The target is a Ner winged helix-turn-helix DNA-binding domain-containing protein from Acetobacteraceae.

Target sequence: MSESSNPRQPSRKLTEHEAVIIINRIKGREFQNRIAADFDVNPGRISDIKMGRLYPHLPRPPHWTWPKKTD

Starting nanobody, numbered sequentially along the chain: EVQLLESGGGEVQPGGSLRLSCAASGFTLSDYLMSWYRQAPGKQREWVSVIDPRGTTGYAESVKGRFTISRDNAKNTLYLQMSSLRAEDTAVYYCVREPFGRRGYRRNVPTYWGQGTLVTVKP

The two are predicted to dock like this:
């Protein structure tokens, strides 16, 4: 069941430039739930950005993701 | 009466530099997520750079390391310093106020676009 008490608007889609900001805020050690609240998205979307499930072409610190033998 | 007035465009040779300015009025620039976009002839608009109220910046990969977004809060002005310019950077550049303020994204805050300033990098 959706948590929203308001009839859910269509989920807003994060843009590429929002994703870049989100990556940089995670690099700055902000809590993901705070970032999700600021961007008005579910925390799962922030995790998707962090892990490269959304916008996989954006650079991320290699230690955030499943080790693809980048180190 | 939000207004965004871009300036600083012009012609430049490859490898050259330009600084674009966007004078903002009707709001405090540092309260909002601010972006630069560009549109080359015959192409769709593309995002270039962004700065949020906290000063966190972001860049499209095609300009990273060559362009720097900044702001001067006393002058309420956004800047884009462009260097190592290439022919593919030729475009109209737009200053944009995103619907993202100090308390985050707001669905009911409109996006505002400036009129644009032309940058031409000669072949």
């Amino acid at each position: 069941m959706s948590e929203s008490s308001n009839p859910r608007q269509p989920s807003r889609k994060l843009t590429e430039h929002e994703a870049v900001i989100i990556i940089n805020r995670i690099k700055g050690r902000e809590f993901q739930n705070r970032i999700a609240a600021d961007f008005d998205v579910n925390p799962g979307r922030i995790s998707d950005i962090k892990m490269g499930r959304l916008y996989p072409h954006l650079p991320r610190p290699p230690h955030w993701t499943w080790p693809k033998k980048t180190d | 009466e939000v207004q965004l007035l871009e300036s600083g465009g012009g012609e430049v040779q490859p490898g050259g530099s330009l600084r674009l300015s966007c004078a903002a009025s009707g709001f405090t620039l540092s309260d909002y997520l601010m972006s630069w976009y560009r549109q080359a002839p015959g192409k769709q608009r593309e995002w270039v750079s962004v700065i949020d109220p906290r000063g966190t910046t972001g860049y499209a990969e095609s300009v990273k390391g060559r362009f720097t977004i900044s702001r001067d809060n006393a002058k309420n002005t956004l800047y884009l310093q462009m260097s190592s310019l290439r022919a593919e950077d030729t475009a109209v550049y737009y200053c944009v106020r995103e619907p993202f303020g100090r308390r985050g994204y707001r669905r009911n805050v409109p996006t505002y676009w400036g009129q644009g300033t032309l940058v031409t990098v000669k072949p």

Every structure and binding outcome here is a computed prediction, with no measurement behind it.

Q: Would the Y59R+F100W+R107D mutant outcompete the starting nanobody for the target?

A: Plausibly not; they are predicted to be about evenly matched. In the binder's CDR3, Trp100 lies against target Asp38 and Phe39 as Phe100 did, while binder position 59 still only grazes target Val20. R107D removes a salt bridge to target Asp40, and binder Tyr105 loses its backbone hydrogen bond to target Asp38. New packing on target His17, Glu18 and Arg25 may compensate. The starting design remains the running best.

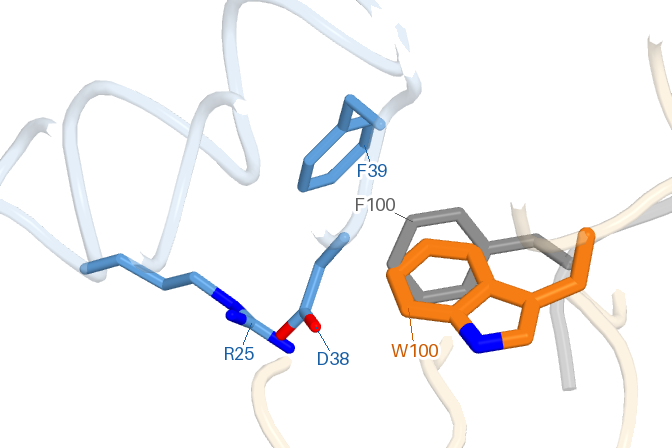
F100W near target Arg25, Asp38 and Phe39, with the old side chain gray, the new one orange and target residues blue. Each close-up shows one of several predicted models, with close polar atoms joined by dashes; the text counts only contacts that most of the models share.

Q: Does G58F+Y105R+R107W improve or worsen binding?

A: It worsens predicted binding, and no reliable complex emerges. Binder Tyr105 had rested on target Arg12, Phe39 and Asp40, so an arginine there may be repelled by that Arg12. Tryptophan cannot keep binder Arg107's salt bridge, and a ring replacing binder Gly58 may crowd target Val20, Ile21 and Asn24.

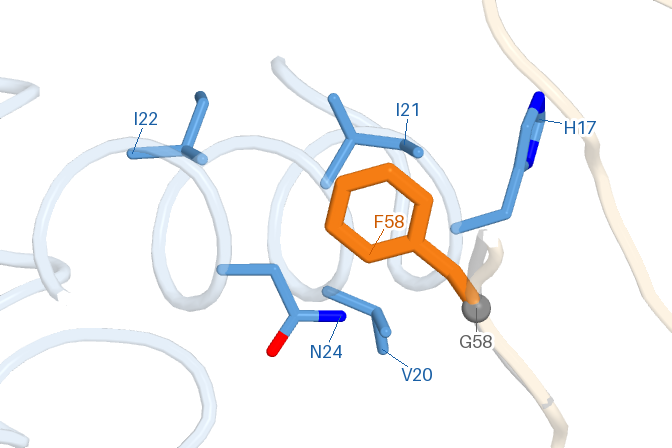
G58F overlaid on the earlier pose, near target Val20, Ile21 and Asn24.

Q: Is D52Y+R103W+Y105E expected to improve, impair or maintain binding?

A: It likely impairs it, and the model finds no convincing placement. Binder Asp52 only brushed target Ile21 and Arg25, and binder Arg103 had no lasting contact. That makes Y105E the natural suspect, since it trades a packed ring for a negative charge near target Asp38 and Asp40.

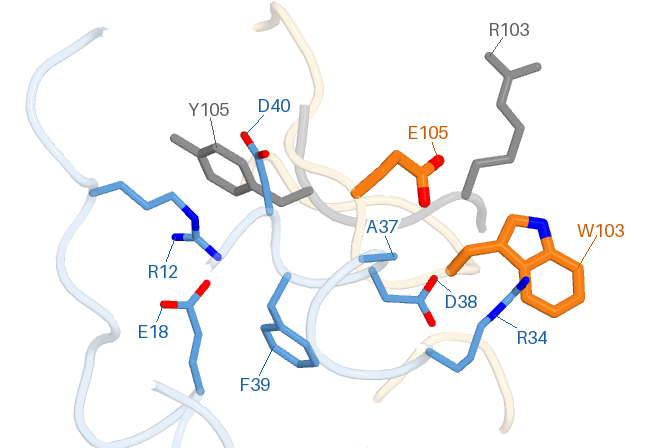
Y105E and R103W on the earlier pose, with target Arg12, Asp38, Phe39 and Asp40.

Q: Does the L33Q+T57S+F100Y mutant bind less well than the running best?

A: Yes, less well in the prediction, with its position left uncertain. Binder Leu33 scarcely reached target His17, and binder Thr57 bonded to target Asn24 through its backbone, which serine could also do. F100Y adds a hydroxyl that may sit poorly by target Asp38 and Phe39, but the contacts offer no clear cause.

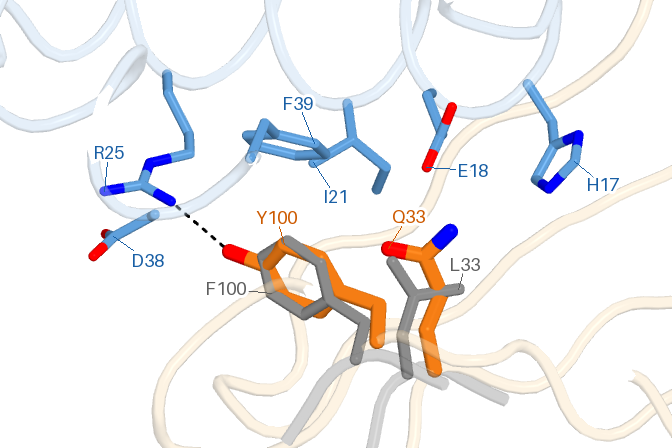
F100Y and L33Q with target His17, Glu18, Asp38 and Phe39.

Q: Would G58K+F100L+Y105E outcompete the running best?

A: No, it is predicted to lose, with no dependable binding arrangement. The binder gives up the rings of Phe100 and Tyr105, both of which lay against target Phe39. G58K also introduces a long, charged chain close to the target helix bearing Ile21, where room may be scarce.

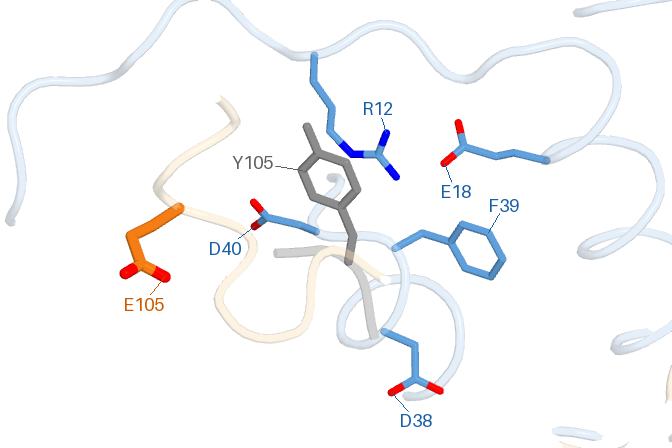
Y105E superimposed on the earlier pose, beside target Arg12, Phe39 and Asp40.

Q: Can you tell whether L33A+T57I+Y105I improves or worsens binding?

A: It worsens modelled binding, and the complex is unresolved. L33A shortens a side chain at the fringe of target His17, and T57I alters a residue that bonds through its backbone. Y105I seems likelier to matter: isoleucine is hydrophobic, but offers no flat face to target Arg12 and Phe39.

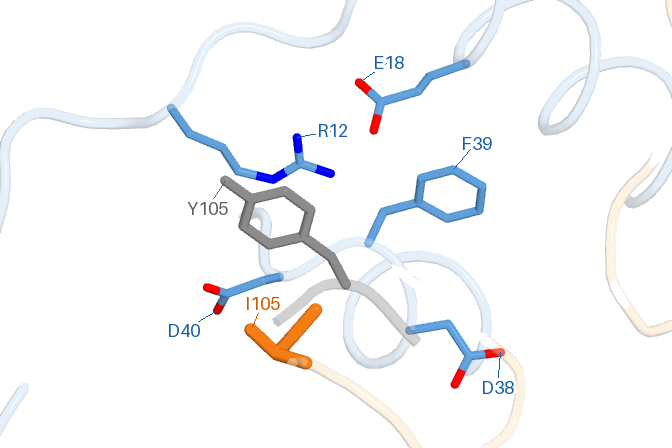
Y105I placed on the earlier pose, near target Arg12, Phe39 and Asp40.

Q: Should we expect S35H+R54D+T56G to improve, impair or maintain binding?

A: Expect it to impair binding; no trustworthy pose appears. In CDR2, R54D turns a salt bridge with target Glu30 into a possible repulsion, and T56G removes the side chain that leaned on target Ile21 and Asn24. S35H adds bulk near target His17. Any of these could contribute.

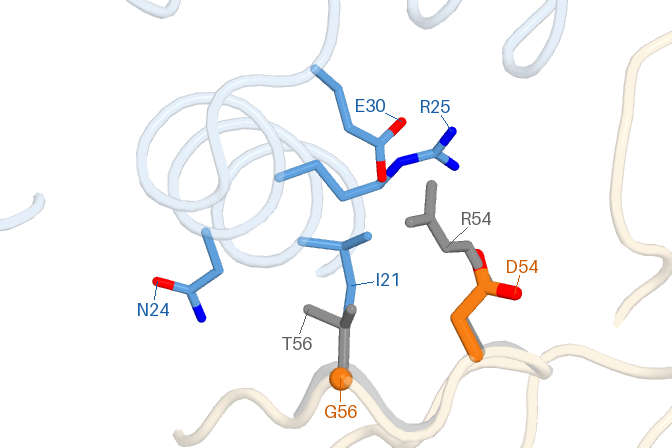
R54D and T56G on the earlier pose, with target Ile21, Asn24, Arg25 and Glu30.

Q: Does the T57I+N108G+V109D mutant bind less well than the running best?

A: No, it is predicted to bind far better. Binder Ile57 keeps threonine's backbone hydrogen bond to target Asn24, and binder positions 108 and 109 make no persistent target contact before or after. These contacts do not explain the gain, though glycine and aspartate might help CDR3 adopt a suitable shape. All three substitutions carry forward in the new running best.

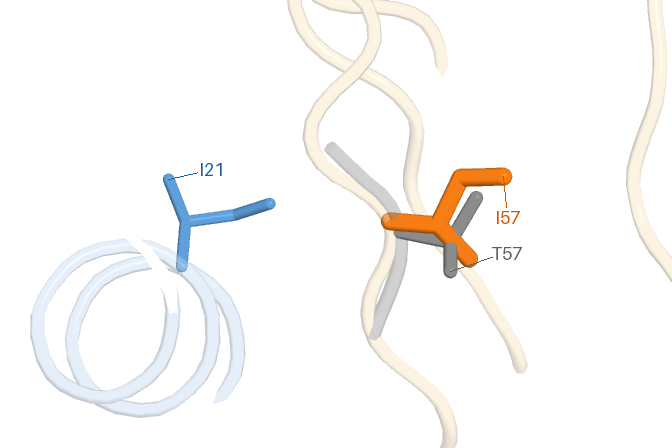
T57I beside target Ile21.

Q: Would D52Q+I57T+Y105Q outcompete this running best?

A: No, it is predicted to lose by a wide margin, without settling on the target. In the running best, binder Asp52 forms a salt bridge with target Arg25, which neutral glutamine cannot reproduce. Y105Q removes the ring against target Arg12 and Phe39, so the loss cannot be pinned on restoring binder Thr57.

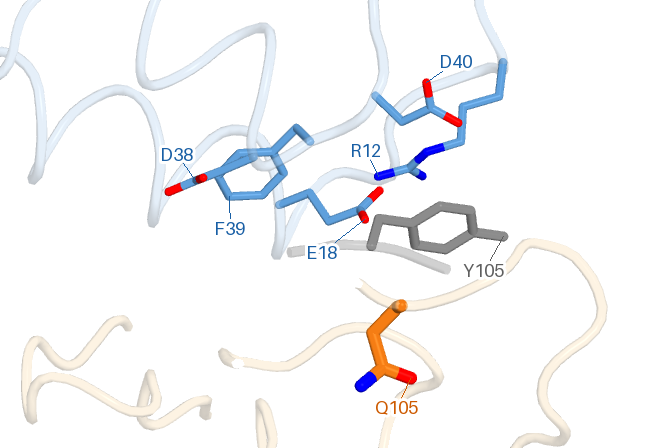
Y105Q overlaid on the earlier pose, with target Arg12, Phe39 and Asp40.

Q: Does D52W+I57S+G104H improve or worsen binding?

A: It greatly worsens computed binding, leaving no credible complex. D52W replaces the charged partner of target Arg25 with a bulky ring, and I57S removes the recently acquired isoleucine. Binder Gly104 only skimmed target Asp38, but histidine could crowd that spot or restrict the loop's turn.

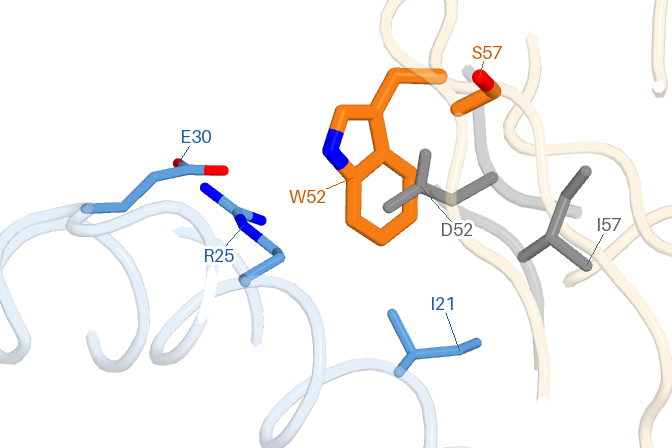
D52W and I57S near target Ile21, Arg25 and Glu30.

Q: Is T56E+F100N+Y105L likely to improve, impair or maintain binding?

A: It is predicted to impair binding severely, and the binder cannot be placed reliably. Binder Thr56 had nestled against target Ile21, Asn24 and Arg25. Glutamate might pair with that arginine, but any benefit seems outweighed, perhaps by losing both CDR3 rings around target Phe39.

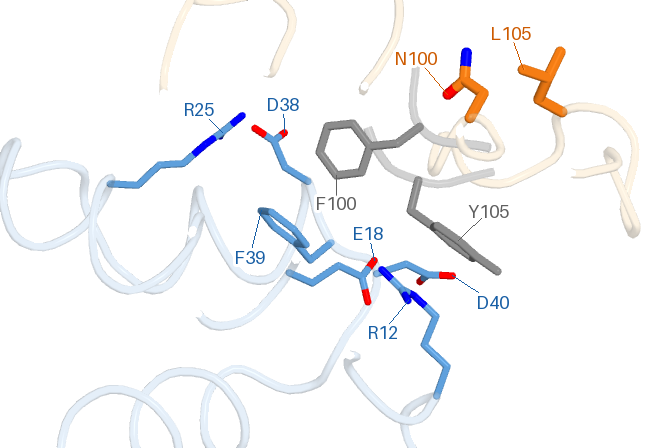
Y105L and F100N on the earlier pose, with target Arg12, Asp38 and Phe39.

Q: Does T56I+E98D+F100Y bind less well than the running best?

A: Yes, far less well in the model, and the binder shifts. Its Ile56 touches target Ile21 and Asn24 but no longer Arg25. Its Asp98 keeps the hydrogen bond to target His17 but sits near the like charge of target Glu18. Its Tyr100 leaves target Asp38 for Arg12 and Asp40, retaining Phe39. Despite some new packing, the binder loses Asp52's salt bridge, Ile57's backbone bond and Glu61's contact with target Pro59. Conservative substitutions can apparently add up to a displaced interface.

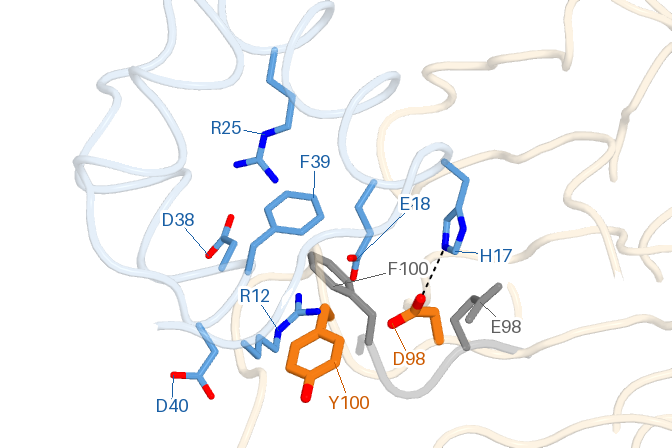
F100Y and E98D with target Arg12, His17, Glu18 and Phe39.

Q: Would the R54F+E98T+R107P mutant outcompete the running best?

A: No, it is expected to lose heavily. R54F and R107P remove the salt bridges to target Glu30 and Asp40, and binder Asp52's bridge to target Arg25 goes too. Binder Thr98 hardly reaches target His17, although binder Tyr37 takes up hydrogen bonding there. The lost charge pairs are a plausible cause.

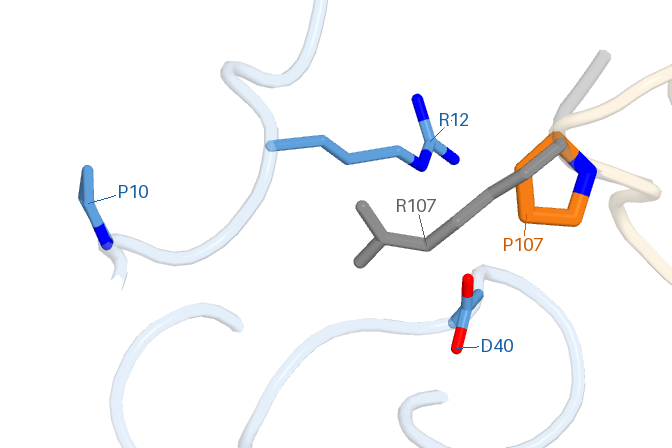
R107P near target Pro10, Arg12 and Asp40.

Q: Can you tell whether Y59F+F100I+Y105Q improves or worsens binding?

A: It worsens predicted binding sharply, with no well-defined pose. Binder Tyr59 had only a glancing contact with target Val20, so its hydroxyl seems a small loss. More probably, isoleucine and glutamine cannot replace the aromatic packing along target Asp38, Phe39 and Asp40.

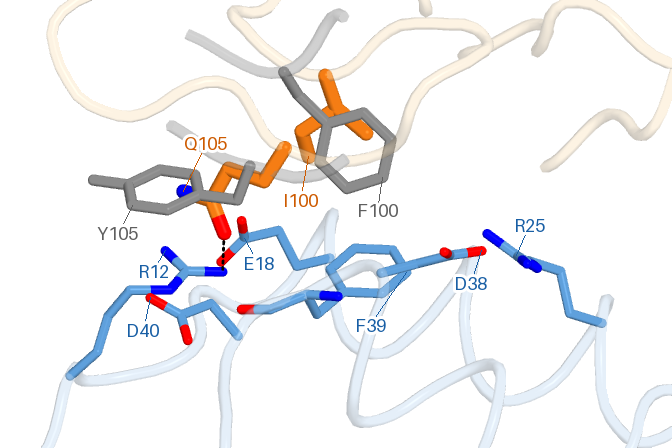
Y105Q and F100I with target Arg12, Asp38, Phe39 and Asp40.

Q: Would you estimate that V50R+F100I+G104N improves, impairs or maintains binding?

A: The computed result is a large impairment, with the binder's placement left in doubt. Binder Val50 fitted against target His17 and Ile21, a spot probably too tight for a long, charged arginine. F100I and G104N also remove a ring and a flexible glycine near target Asp38.

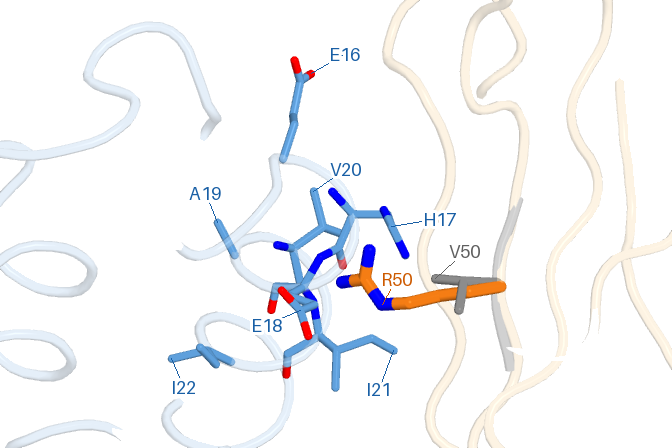
V50R superimposed on the earlier pose, near target His17, Val20 and Ile21.

Q: Does F100L+G104R+Y105P bind less well than the running best?

A: Yes, it is predicted to fall far behind, with no secure placement. Both rings that met target Phe39 are gone, and G104R adds bulk near target Asp38. Proline also constrains the binder's loop and lacks an amide hydrogen, which may disrupt the backbone pairing with that aspartate.

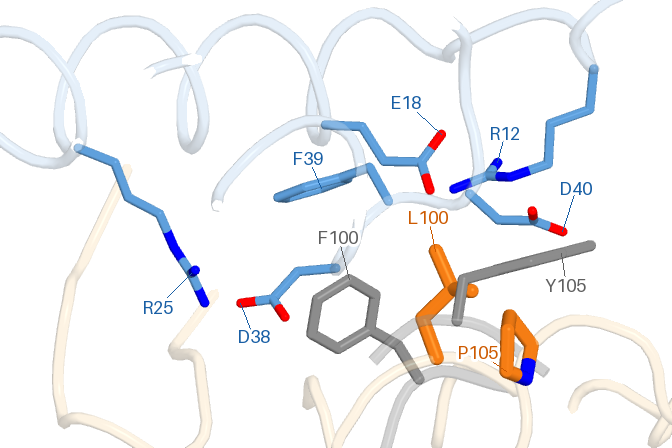
Y105P and F100L on the earlier pose, with target Arg12, Asp38 and Phe39.

Q: Would the T56V+E98N+Y105F mutant outcompete the running best?

A: Yes, plausibly it would; it is predicted to bind better. Binder Val56, shaped like threonine but nonpolar, still meets target Ile21, Asn24 and Arg25. Binder Phe105 retains the packing on target Arg12, Phe39 and Asp40 and the backbone bond to target Asp38, suggesting that the hydroxyl is dispensable. Binder Asn98 largely releases target His17, which now packs and hydrogen bonds with binder Tyr37, while binder Trp47 gains packing on target Glu16. No single substitution can take the credit, and all three pass into the running best.

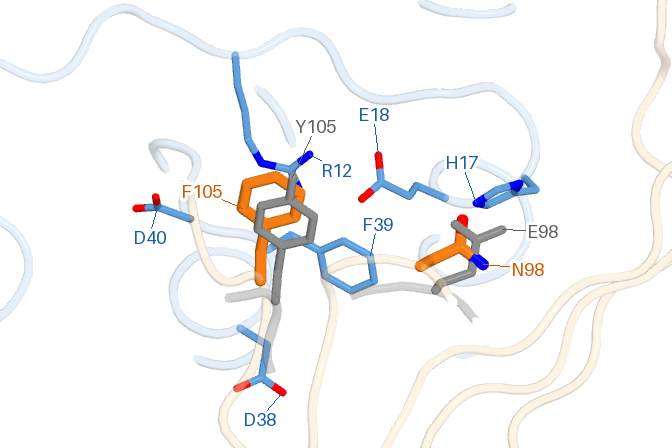
Y105F and E98N near target Arg12, His17, Asp38 and Phe39.

Q: Does D52E+G58W+F105R improve or worsen binding?

A: It makes predicted binding much worse, and no firm pose is found. D52E keeps the charge but lengthens a side chain fitted to target Ile21 and Arg25. G58W may collide with the target helix, and F105R swaps a ring for a positive charge beside target Arg12.

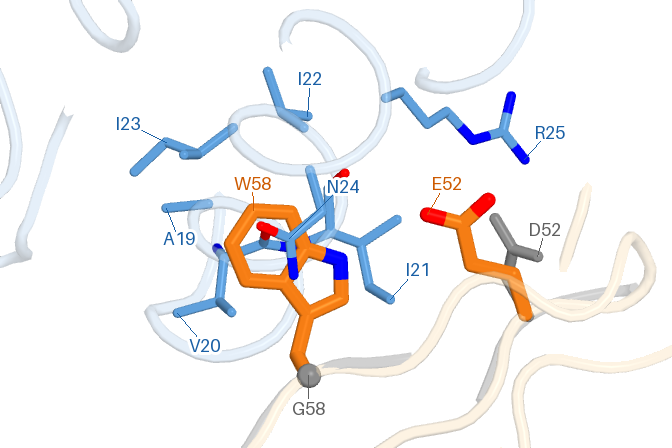
G58W and D52E on the earlier pose, with target Val20, Ile21, Asn24 and Arg25.

The overall best carries T56V+T57I+E98N+Y105F+N108G+V109D. It is predicted to bind far better than the start, with moderate confidence in its interface.

Final sequence: EVQLLESGGGEVQPGGSLRLSCAASGFTLSDYLMSWYRQAPGKQREWVSVIDPRGVIGYAESVKGRFTISRDNAKNTLYLQMSSLRAEDTAVYYCVRNPFGRRGFRRGDPTYWGQGTLVTVKP

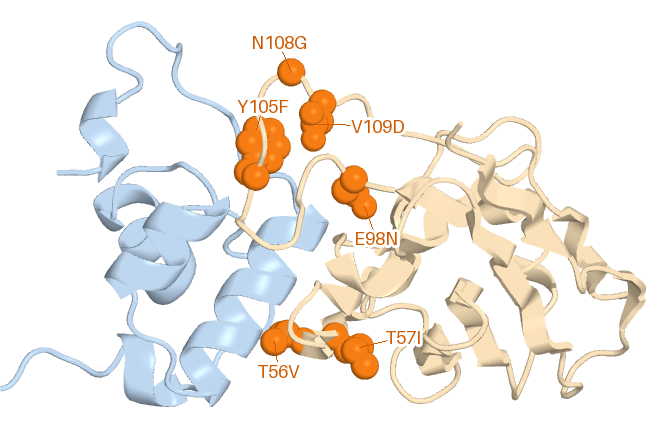
The final complex, with the target pale blue, the binder pale orange and side chains changed from the start as orange spheres.

The predictions favor binder rings at 100 and 105 around target Phe39. Phenylalanine suits both, tryptophan is tolerated at 100, and tyrosine works at 105 but appears at 100 only in losing mutants. Along the target helix, they favor binder Tyr37 and Trp47 at target His17, compact binder Val50 and Val56 at target Ile21, and binder Ile57's backbone bonded to target Asn24. Binder Asp52, Arg54 and Arg107 pair with target Arg25, Glu30 and Asp40, although one mutant loses the last pair at no net predicted cost. Binder Gly108 and Asp109 seem worth keeping alongside Ile57.

The predictions disfavor nonaromatic residues at binder positions 100 and 105, bulk at 50, 58 and 104, and broken CDR2 salt bridges. Because the substitutions always come in groups, each preference remains an inference.